# Tuning a minibinder against a hemerythrin domain protein

The starting design is a 72-residue minibinder that lays its second and third helices against a largely helical face of its target, a hemerythrin HHE cation binding domain-containing protein from Nitrospirillum.

Target sequence: MNITPYIKQHQEALDLVQKLQEKVQEAPPSVQEIVTILIELSGKLNFHLSMEDKFVYPKAVNSTNPELQSTARKMQTEMMEIAGAFTKYVGDWNSNSIQNNFEKFMSETALIATALKKRIDFEEANFYPLVRDHL

Starting design: QKSIEKILKFLKKLRKFLKKKKKKAKSEYKRFKYENLEIRVKIFEKFLKEYPEEFDDPGEIYELIYIILKNQ

Co-folded model of the target and the binder:
């Protein structure tokens, strides 16, 4: 399977995560710019996860390669957890709530950024090579 | 492909419709909803232009549109 589009989607998401982390640290922070980045990041992750759900995971869990099949099942469970955490994060944070509880927003942003980076790093190191070679 | 061009034309119309709904929205919740949907359509439109060969069947594209717009 061609994994190049999926790696590009990862890079675009990571670039937005980096921009988000930078904007949160500005003095004073621009809540409008932060919300714009959150909407774009949410859209990019929605698209990426939808692509994986439709074209990657169904084929990987039905693969005859035991390592690919086992890795895909584990990744799918963890994807549901991260997707749920990100959905809650985006639902909790809007222009008003960010302004009203900015320190909590900063803390939760650091946590979600770490979780996304860790997931992406694992996918590119351990999952995508199996998808490339065996699908 | 003629199917890809037809779908891109539909996505462009949908994106413009969502932009109009966003401008007319009377609540912050609805404005945010339409902005999110508009961005999702824009992302897919760009991807379809860049990687049309990733889709062999127009049915796959329509299913993906449904998934993208249905999810939060």
């Amino acid at each position: 399977m061609n994994i190049t589009p999926y790696i590009k989607q990862h890079q675009e998401a990571l670039d937005l995560v980096q921009k988000l982390q930078e904007k949160v640290q500005e003095a004073p922070p621009s809540v409008q710019e932060i919300v714009t980045i959150l909407i774009e990041l949410s859209g990019k992750l929605n698209f990426h996860l939808s692509m994986e759900d439709k074209f990657v995971y169904p084929k990987a869990v039905n693969s005859t390669n035991p390592e690919l099949q086992s890795t895909a099942r584990k990744m799918q469970t963890e994807m549901m957890e991260i997707a749920g955490a990100f959905t809650k994060y985006v639902g909790d944070w809007n222009s008003n709530s960010i302004q009203n509880n900015f320190e909590k927003f900063m803390s939760e942003t650091a946590l979600i950024a770490t979780a996304l980076k860790k997931r992406i790093d694992f996918e590119e190191a351990n999952f995508y090579p199996l998808v490339r070679d065996h699908l | 492909q003629k199917s890809i061009e037809k779908i891109l034309k539909f996505l462009k119309k949908l994106r413009k419709f969502l932009k109009k709904k966003k401008k007319k929205a009377k609540s912050e919740y609805k404005r945010f909803k339409y902005e999110n949907l508009e961005i999702r359509v824009k992302i897919f439109e760009k991807f379809l232009k860049e990687y049309p060969e990733e889709f062999d069947d127009p049915g796959e594209i329509y299913e993906l549109i449904y998934i993208i717009l249905k999810n939060q």

Along binder helix 2, Phe32, Glu35 and Ile39 gather around target Ile39, while Ile43, Phe44 and Phe47 meet target Phe47. Binder Glu50 forms a salt bridge with target Lys8, and Glu63, on binder helix 3, forms another with target Lys54.

All structures and shifts in binding described here are predictions of a computational model, not experimental observations. Each step changes the best binder so far, called the reference, and is judged against it.

## Step 1: F32Y, N36H, F55D and E60P

Together, F32Y, N36H, F55D and E60P are predicted to diminish binding sharply. Binder Tyr32 and His36 both rest against target Ile39, but Asp55 gives up the loop's contact with target Phe55, and Pro60 no longer reaches target Lys54. Replacing an aromatic ring with a charge may be costly, as may putting proline in helix 3, though neither is tested alone. The starting design remains the reference.

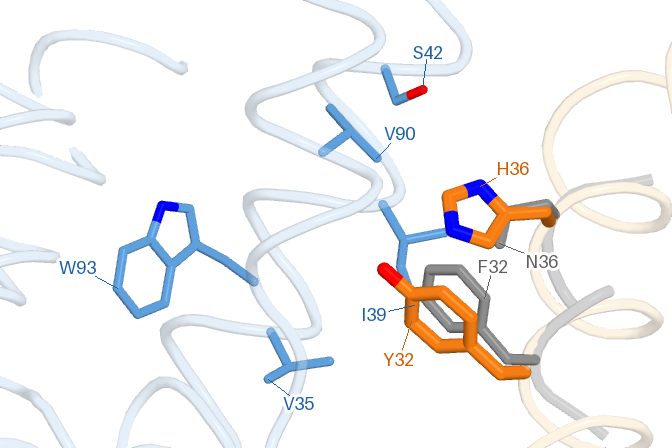
F32Y and N36H, with old side chains in gray and new ones in orange, beside target Ile39, Ser42 and Val90 in blue. Dashes in these pictures mark polar contacts in a single prediction; a bond that most other predictions lack is treated as absent in the text.

## Step 2: R40Q and F44L

The pair R40Q and F44L is predicted to improve binding. Where binder Arg40 met target Asn46, Gln40 lies against target Gly43, Asn46 and Phe47 and hydrogen-bonds to the backbone of the last. Binder Leu44 preserves the contact with target Phe47, and farther along the helix Glu28 gains hydrogen bonds to target Ser95, although a few other contacts lapse. The smaller side chains may let helix 2 settle more comfortably. Both changes are carried forward.

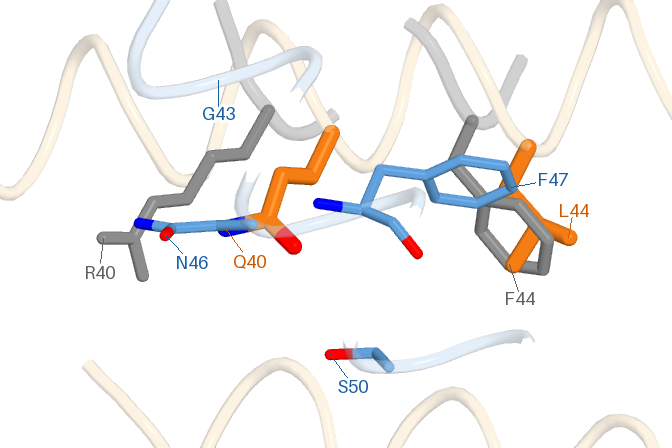
R40Q and F44L beside target Gly43, Asn46, Phe47 and Ser50.

## Step 3: E35N and I39V

E35N with I39V is predicted to be tolerated, with no clear gain. Binder Asn35 still meets target Ile39, while Val39 lets go of that residue but keeps target Gly43. Neither the charge at binder position 35 nor the extra carbon at 39 seems essential. The reference is unchanged.

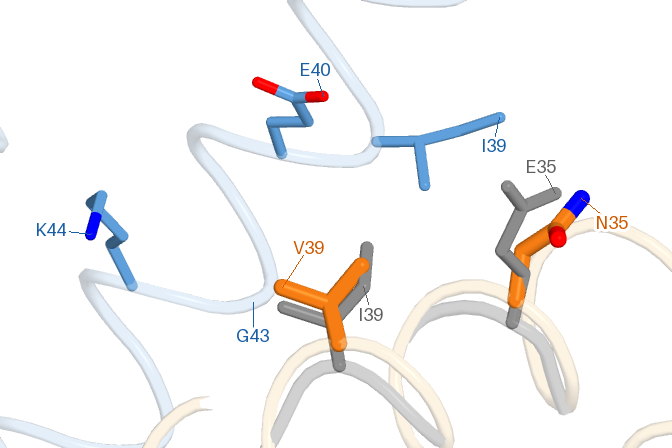
I39V and E35N near target Ile39, Glu40, Gly43 and Lys44.

## Step 4: F32L, L44W, E54H and E60I

The calculation strongly disfavors F32L, L44W, E54H and E60I as a set. Binder Phe32 spans target Leu38, Ile39, Ser42 and Val90, whereas Leu32 reaches only target Val35 and Ile39. Binder Trp44 and His54 both pick up target Met51, but Ile60 loses target Lys54, and binder Asn36 and Gln40 lose target Asn46. A smaller anchor at 32 and a bulky ring at 44 may unseat the helix. None of the changes is kept.

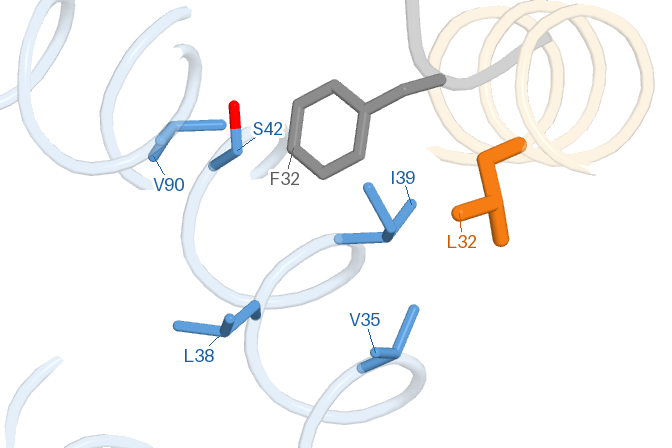
F32L among target Val35, Leu38, Ile39, Ser42 and Val90.

## Step 5: F32L, N36F, F47N and Y51E

The variant with F32L, N36F, F47N and Y51E scores far below the reference and is dropped. It cannot be placed reliably on the target, so only the old contacts offer clues. Binder Asn36 hydrogen-bonded to target Ser42 and Asn46, which a phenylalanine side chain cannot do, and binder Phe47 and Tyr51 covered target Pro5. Removing those rings along with binder Phe32 probably strips away much of the nonpolar interface.

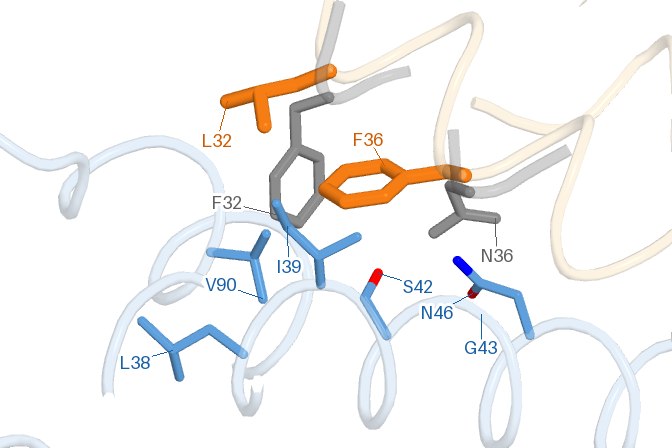
N36F and F32L with target Leu38, Ile39, Ser42 and Asn46.

## Step 6: E50Q and E63L

E50Q and E63L are predicted to impair binding. Binder Gln50 only grazes target Lys8, and Leu63 lies against target Lys54 with no charge to offer it. The loss of both salt bridges is the likely cause, though their shares cannot be separated. The reference keeps its glutamates.

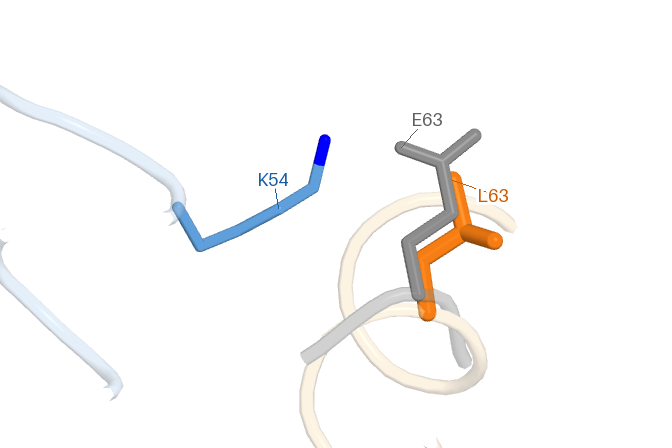
E63L next to target Lys54.

## Step 7: Q40L and Y51K

Combining Q40L with Y51K is predicted to be very damaging, and no trustworthy bound arrangement emerges. Leucine cannot reproduce the hydrogen bond from binder Gln40 to the target backbone, and lysine puts a flexible, charged chain where a ring met target Pro5. Either could contribute, and neither is adopted.

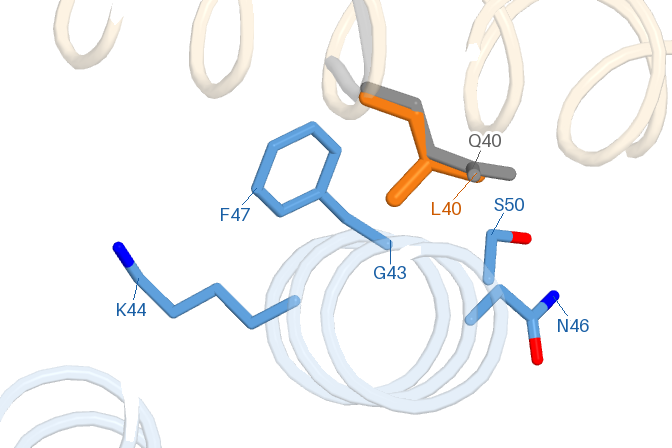
Q40L, with the variant laid onto the reference pose, near target Gly43, Asn46 and Phe47.

## Step 8: E28N, E50Q, E60H and L64F

With E28N, E50Q, E60H and L64F, the design scores far below the reference. Binder Asn28 loses hold of target Asn94 and Ser95, Gln50 forfeits the salt bridge to target Lys8, and His60 only brushes target Lys54 and Phe55. Binder Phe64, by contrast, adds target Phe47 to the contacts leucine made. The pattern suggests that removing the glutamates does the harm, but the whole set is discarded.

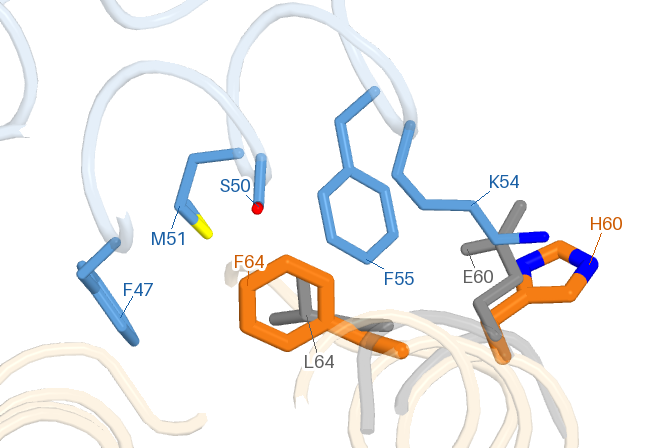
L64F and E60H facing target Phe47, Met51, Lys54 and Phe55.

## Step 9: L44V and Y51F

L44V and Y51F are predicted to impair binding severely. Binder Val44 still meets target Phe47, and Phe51 still covers target Pro5, so the local contacts do not explain the size of the drop. The effect may be indirect: on helix 3, binder Leu64 loses target Lys54 and Phe55, and binder Ile68 loses target Phe47. The reference stands.

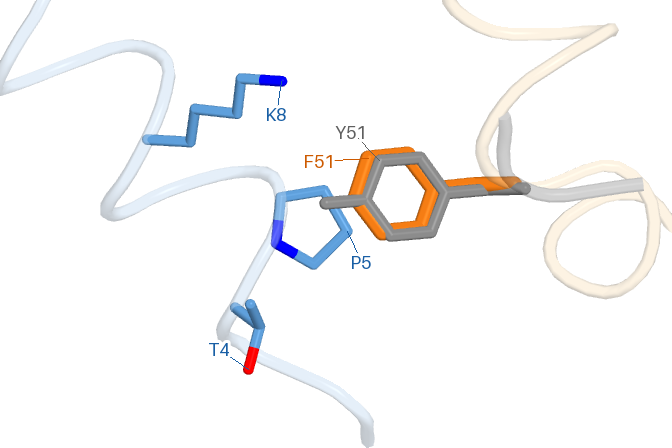
Y51F beside target Thr4, Pro5 and Lys8.

## Step 10: E35L and Q40L

The pairing of E35L and Q40L is disfavored by the calculation. Binder Leu35 makes only glancing contact with target Ile39. Binder Leu40 keeps glutamine's neighbors without its hydrogen bond, and the bonds from binder Glu28 to target Ser95 also vanish. Binder Lys46 now sits near target Lys44, where like charges may repel. Greater hydrophobicity seems a poor trade here, and both changes are left behind.

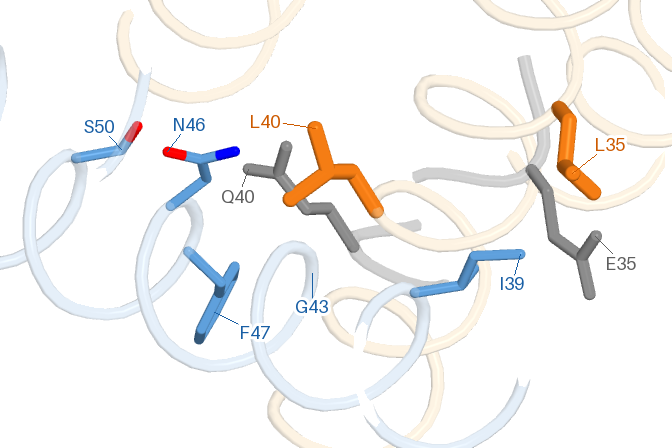
Q40L and E35L with target Ile39, Gly43, Asn46 and Phe47.

## Step 11: K23R, E35A, E54Y and I67Y

The changes K23R, E35A, E54Y and I67Y are predicted to diminish binding greatly. The variant's position on the target is too uncertain for contacts to identify a cause. In the reference, binder Lys23 lies outside the interface, Glu35 meets target Ile39, Glu54 hydrogen-bonds to target Asn2, and Ile67 lies against target Ser50 and Lys54. All four are retained.

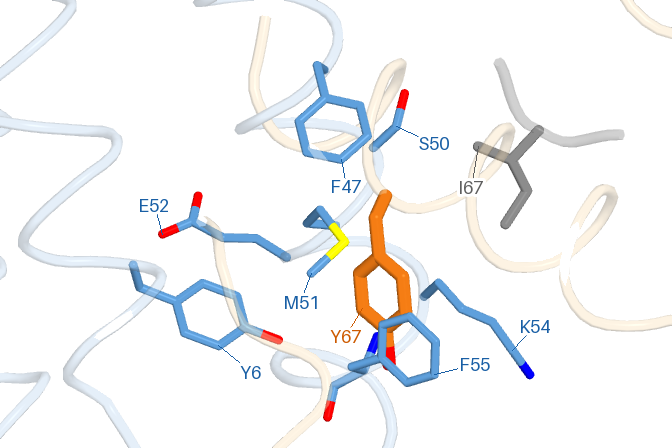
I67Y, with the variant superimposed on the reference pose, near target Ser50, Met51 and Lys54.

## Step 12: K22R, N36S, L64F and I67Y

K22R, N36S, L64F and I67Y together are predicted to boost binding. Binder Ser36 keeps a hydrogen bond to target Ser42 and exchanges target Asn46 for the backbone of target Gly43, while binder Gln72 takes up a bond to that asparagine. Binder Phe64 extends leucine's footprint to target Phe47. Binder Tyr67 stays on target Ser50 and trades target Lys54 for a hydrogen bond to target Asp53, a natural partner for its hydroxyl. Binder Arg22 stays clear of the target.

These gains apparently outweigh the losses, which include the bond from binder Gln40 to the target backbone. All four changes enter the reference. L64F and I67Y each appeared earlier in a disfavored set, a reminder that a group's outcome is no verdict on each member.

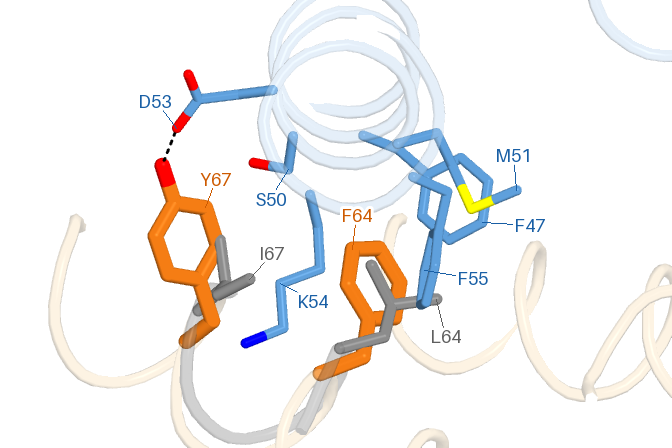
L64F and I67Y against target Phe47, Ser50, Met51, Asp53, Lys54 and Phe55.

## Step 13: I7V and I39V

The variant carrying I7V and I39V scores about level with the new reference. Binder position 7, on helix 1, is off the interface in either form. Binder Val39 keeps target Glu40 and Gly43 and releases target Ile39, a contact that again looks dispensable. Neither change is taken up.

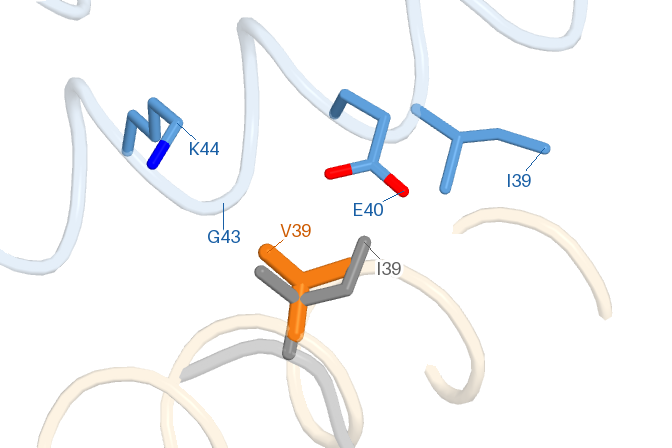
I39V beside target Ile39, Glu40, Gly43 and Lys44.

## Step 14: I39T, F64Y, I68Y and Q72S

I39T, F64Y, I68Y and Q72S are predicted to be damaging in combination. Binder Tyr64 adds a hydrogen bond to target Ser50, and Tyr68 makes one to target Asp53, but binder Tyr67 loses both of those partners. Meanwhile binder Thr39 retains only target Gly43, and Ser72 falls short of target Asn46. The new tyrosines seem to displace an existing interaction more than add to it. The reference stays as it is.

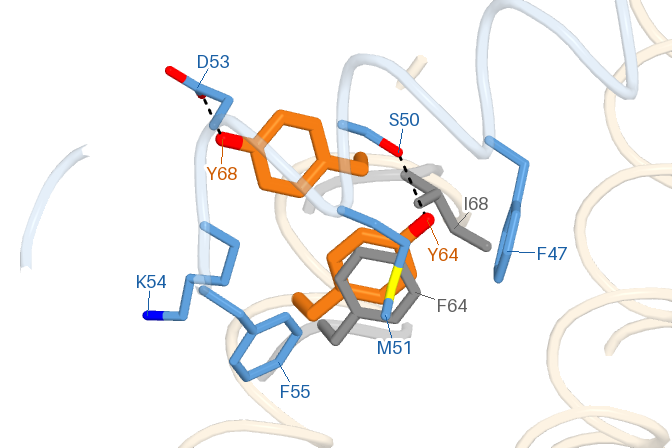
F64Y and I68Y near target Phe47, Ser50, Asp53 and Lys54.

## Step 15: I39V and E54F

I39V with E54F is predicted to leave binding essentially unchanged. Binder Val39 behaves as in step 13. Where binder Glu54 only skimmed target Asn2, Phe54 settles against target Tyr6, Met51 and Phe55, a patch suited to an aromatic ring. However, the salt bridge from binder Glu63 to target Lys54 disappears, perhaps canceling the gain. The changes are not carried forward.

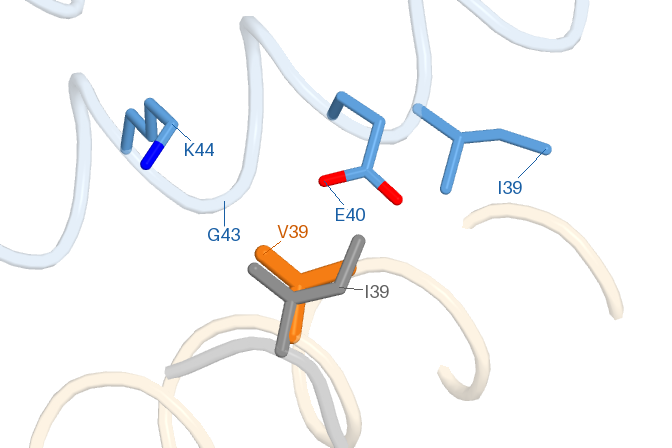
I39V with target Ile39, Glu40, Gly43 and Lys44.

## Step 16: K33M and E54F

K33M and E54F are predicted to be tolerated, without benefit. Binder position 33 makes no lasting contact as lysine or methionine. Binder Phe54 finds the same nonpolar patch, while Glu63 again loses its salt bridge and Gln72 its hydrogen bond to target Asn46. New packing once more appears to be offset by polar losses, and the reference is retained.

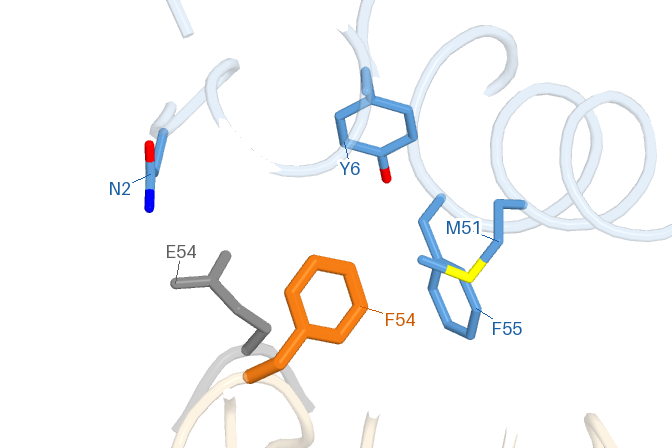
E54F among target Asn2, Tyr6, Met51 and Phe55.

## The resulting design

The best design is the one from step 12, carrying K22R, N36S, R40Q, F44L, L64F and I67Y. It scores far above the start, and its interface is predicted with confidence.

Final design: QKSIEKILKFLKKLRKFLKKKRKKAKSEYKRFKYESLEIQVKILEKFLKEYPEEFDDPGEIYEFIYYILKNQ

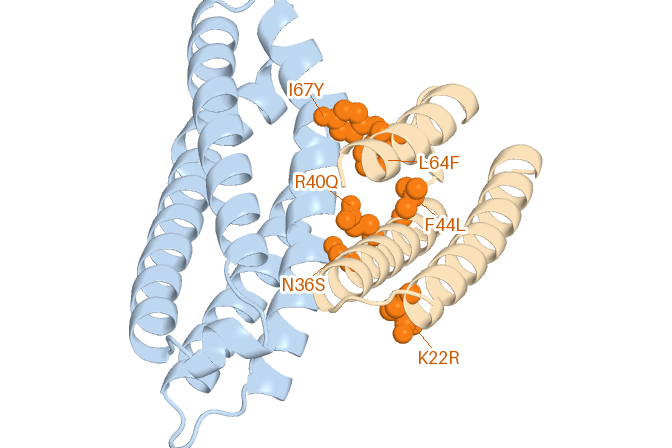
The whole final complex, with the target in pale blue, the binder in pale orange and side chains that differ from the start as orange spheres.

## What this target wants from a binder

The predictions favor a nonpolar core shared by two helices, although every step bundles changes and individual roles remain inferences. Binder Phe32 covers the patch around target Ile39, binder Ile43 and Leu44 meet target Phe47, and binder Phe47 and Tyr51 cover target Pro5. Binder Phe55 rests on target Phe55, and binder Phe64 spans the surface from there to target Phe47.

Around this core, the calculation favors polar side chains with specific partners: serine at binder position 36 for target Ser42, glutamine at 40 beside target Asn46, tyrosine at 67 for target Asp53, and glutamates at 28, 50 and 63 for target Ser95, Lys8 and Lys54, respectively. There is latitude for asparagine at binder position 35, valine at 39 and phenylalanine at 54.

The predictions argue against combinations that strip the aromatic anchors, neutralize those glutamates, put leucine at binder position 40, replace binder Leu44 with valine or tryptophan, or crowd more tyrosines around binder Tyr67.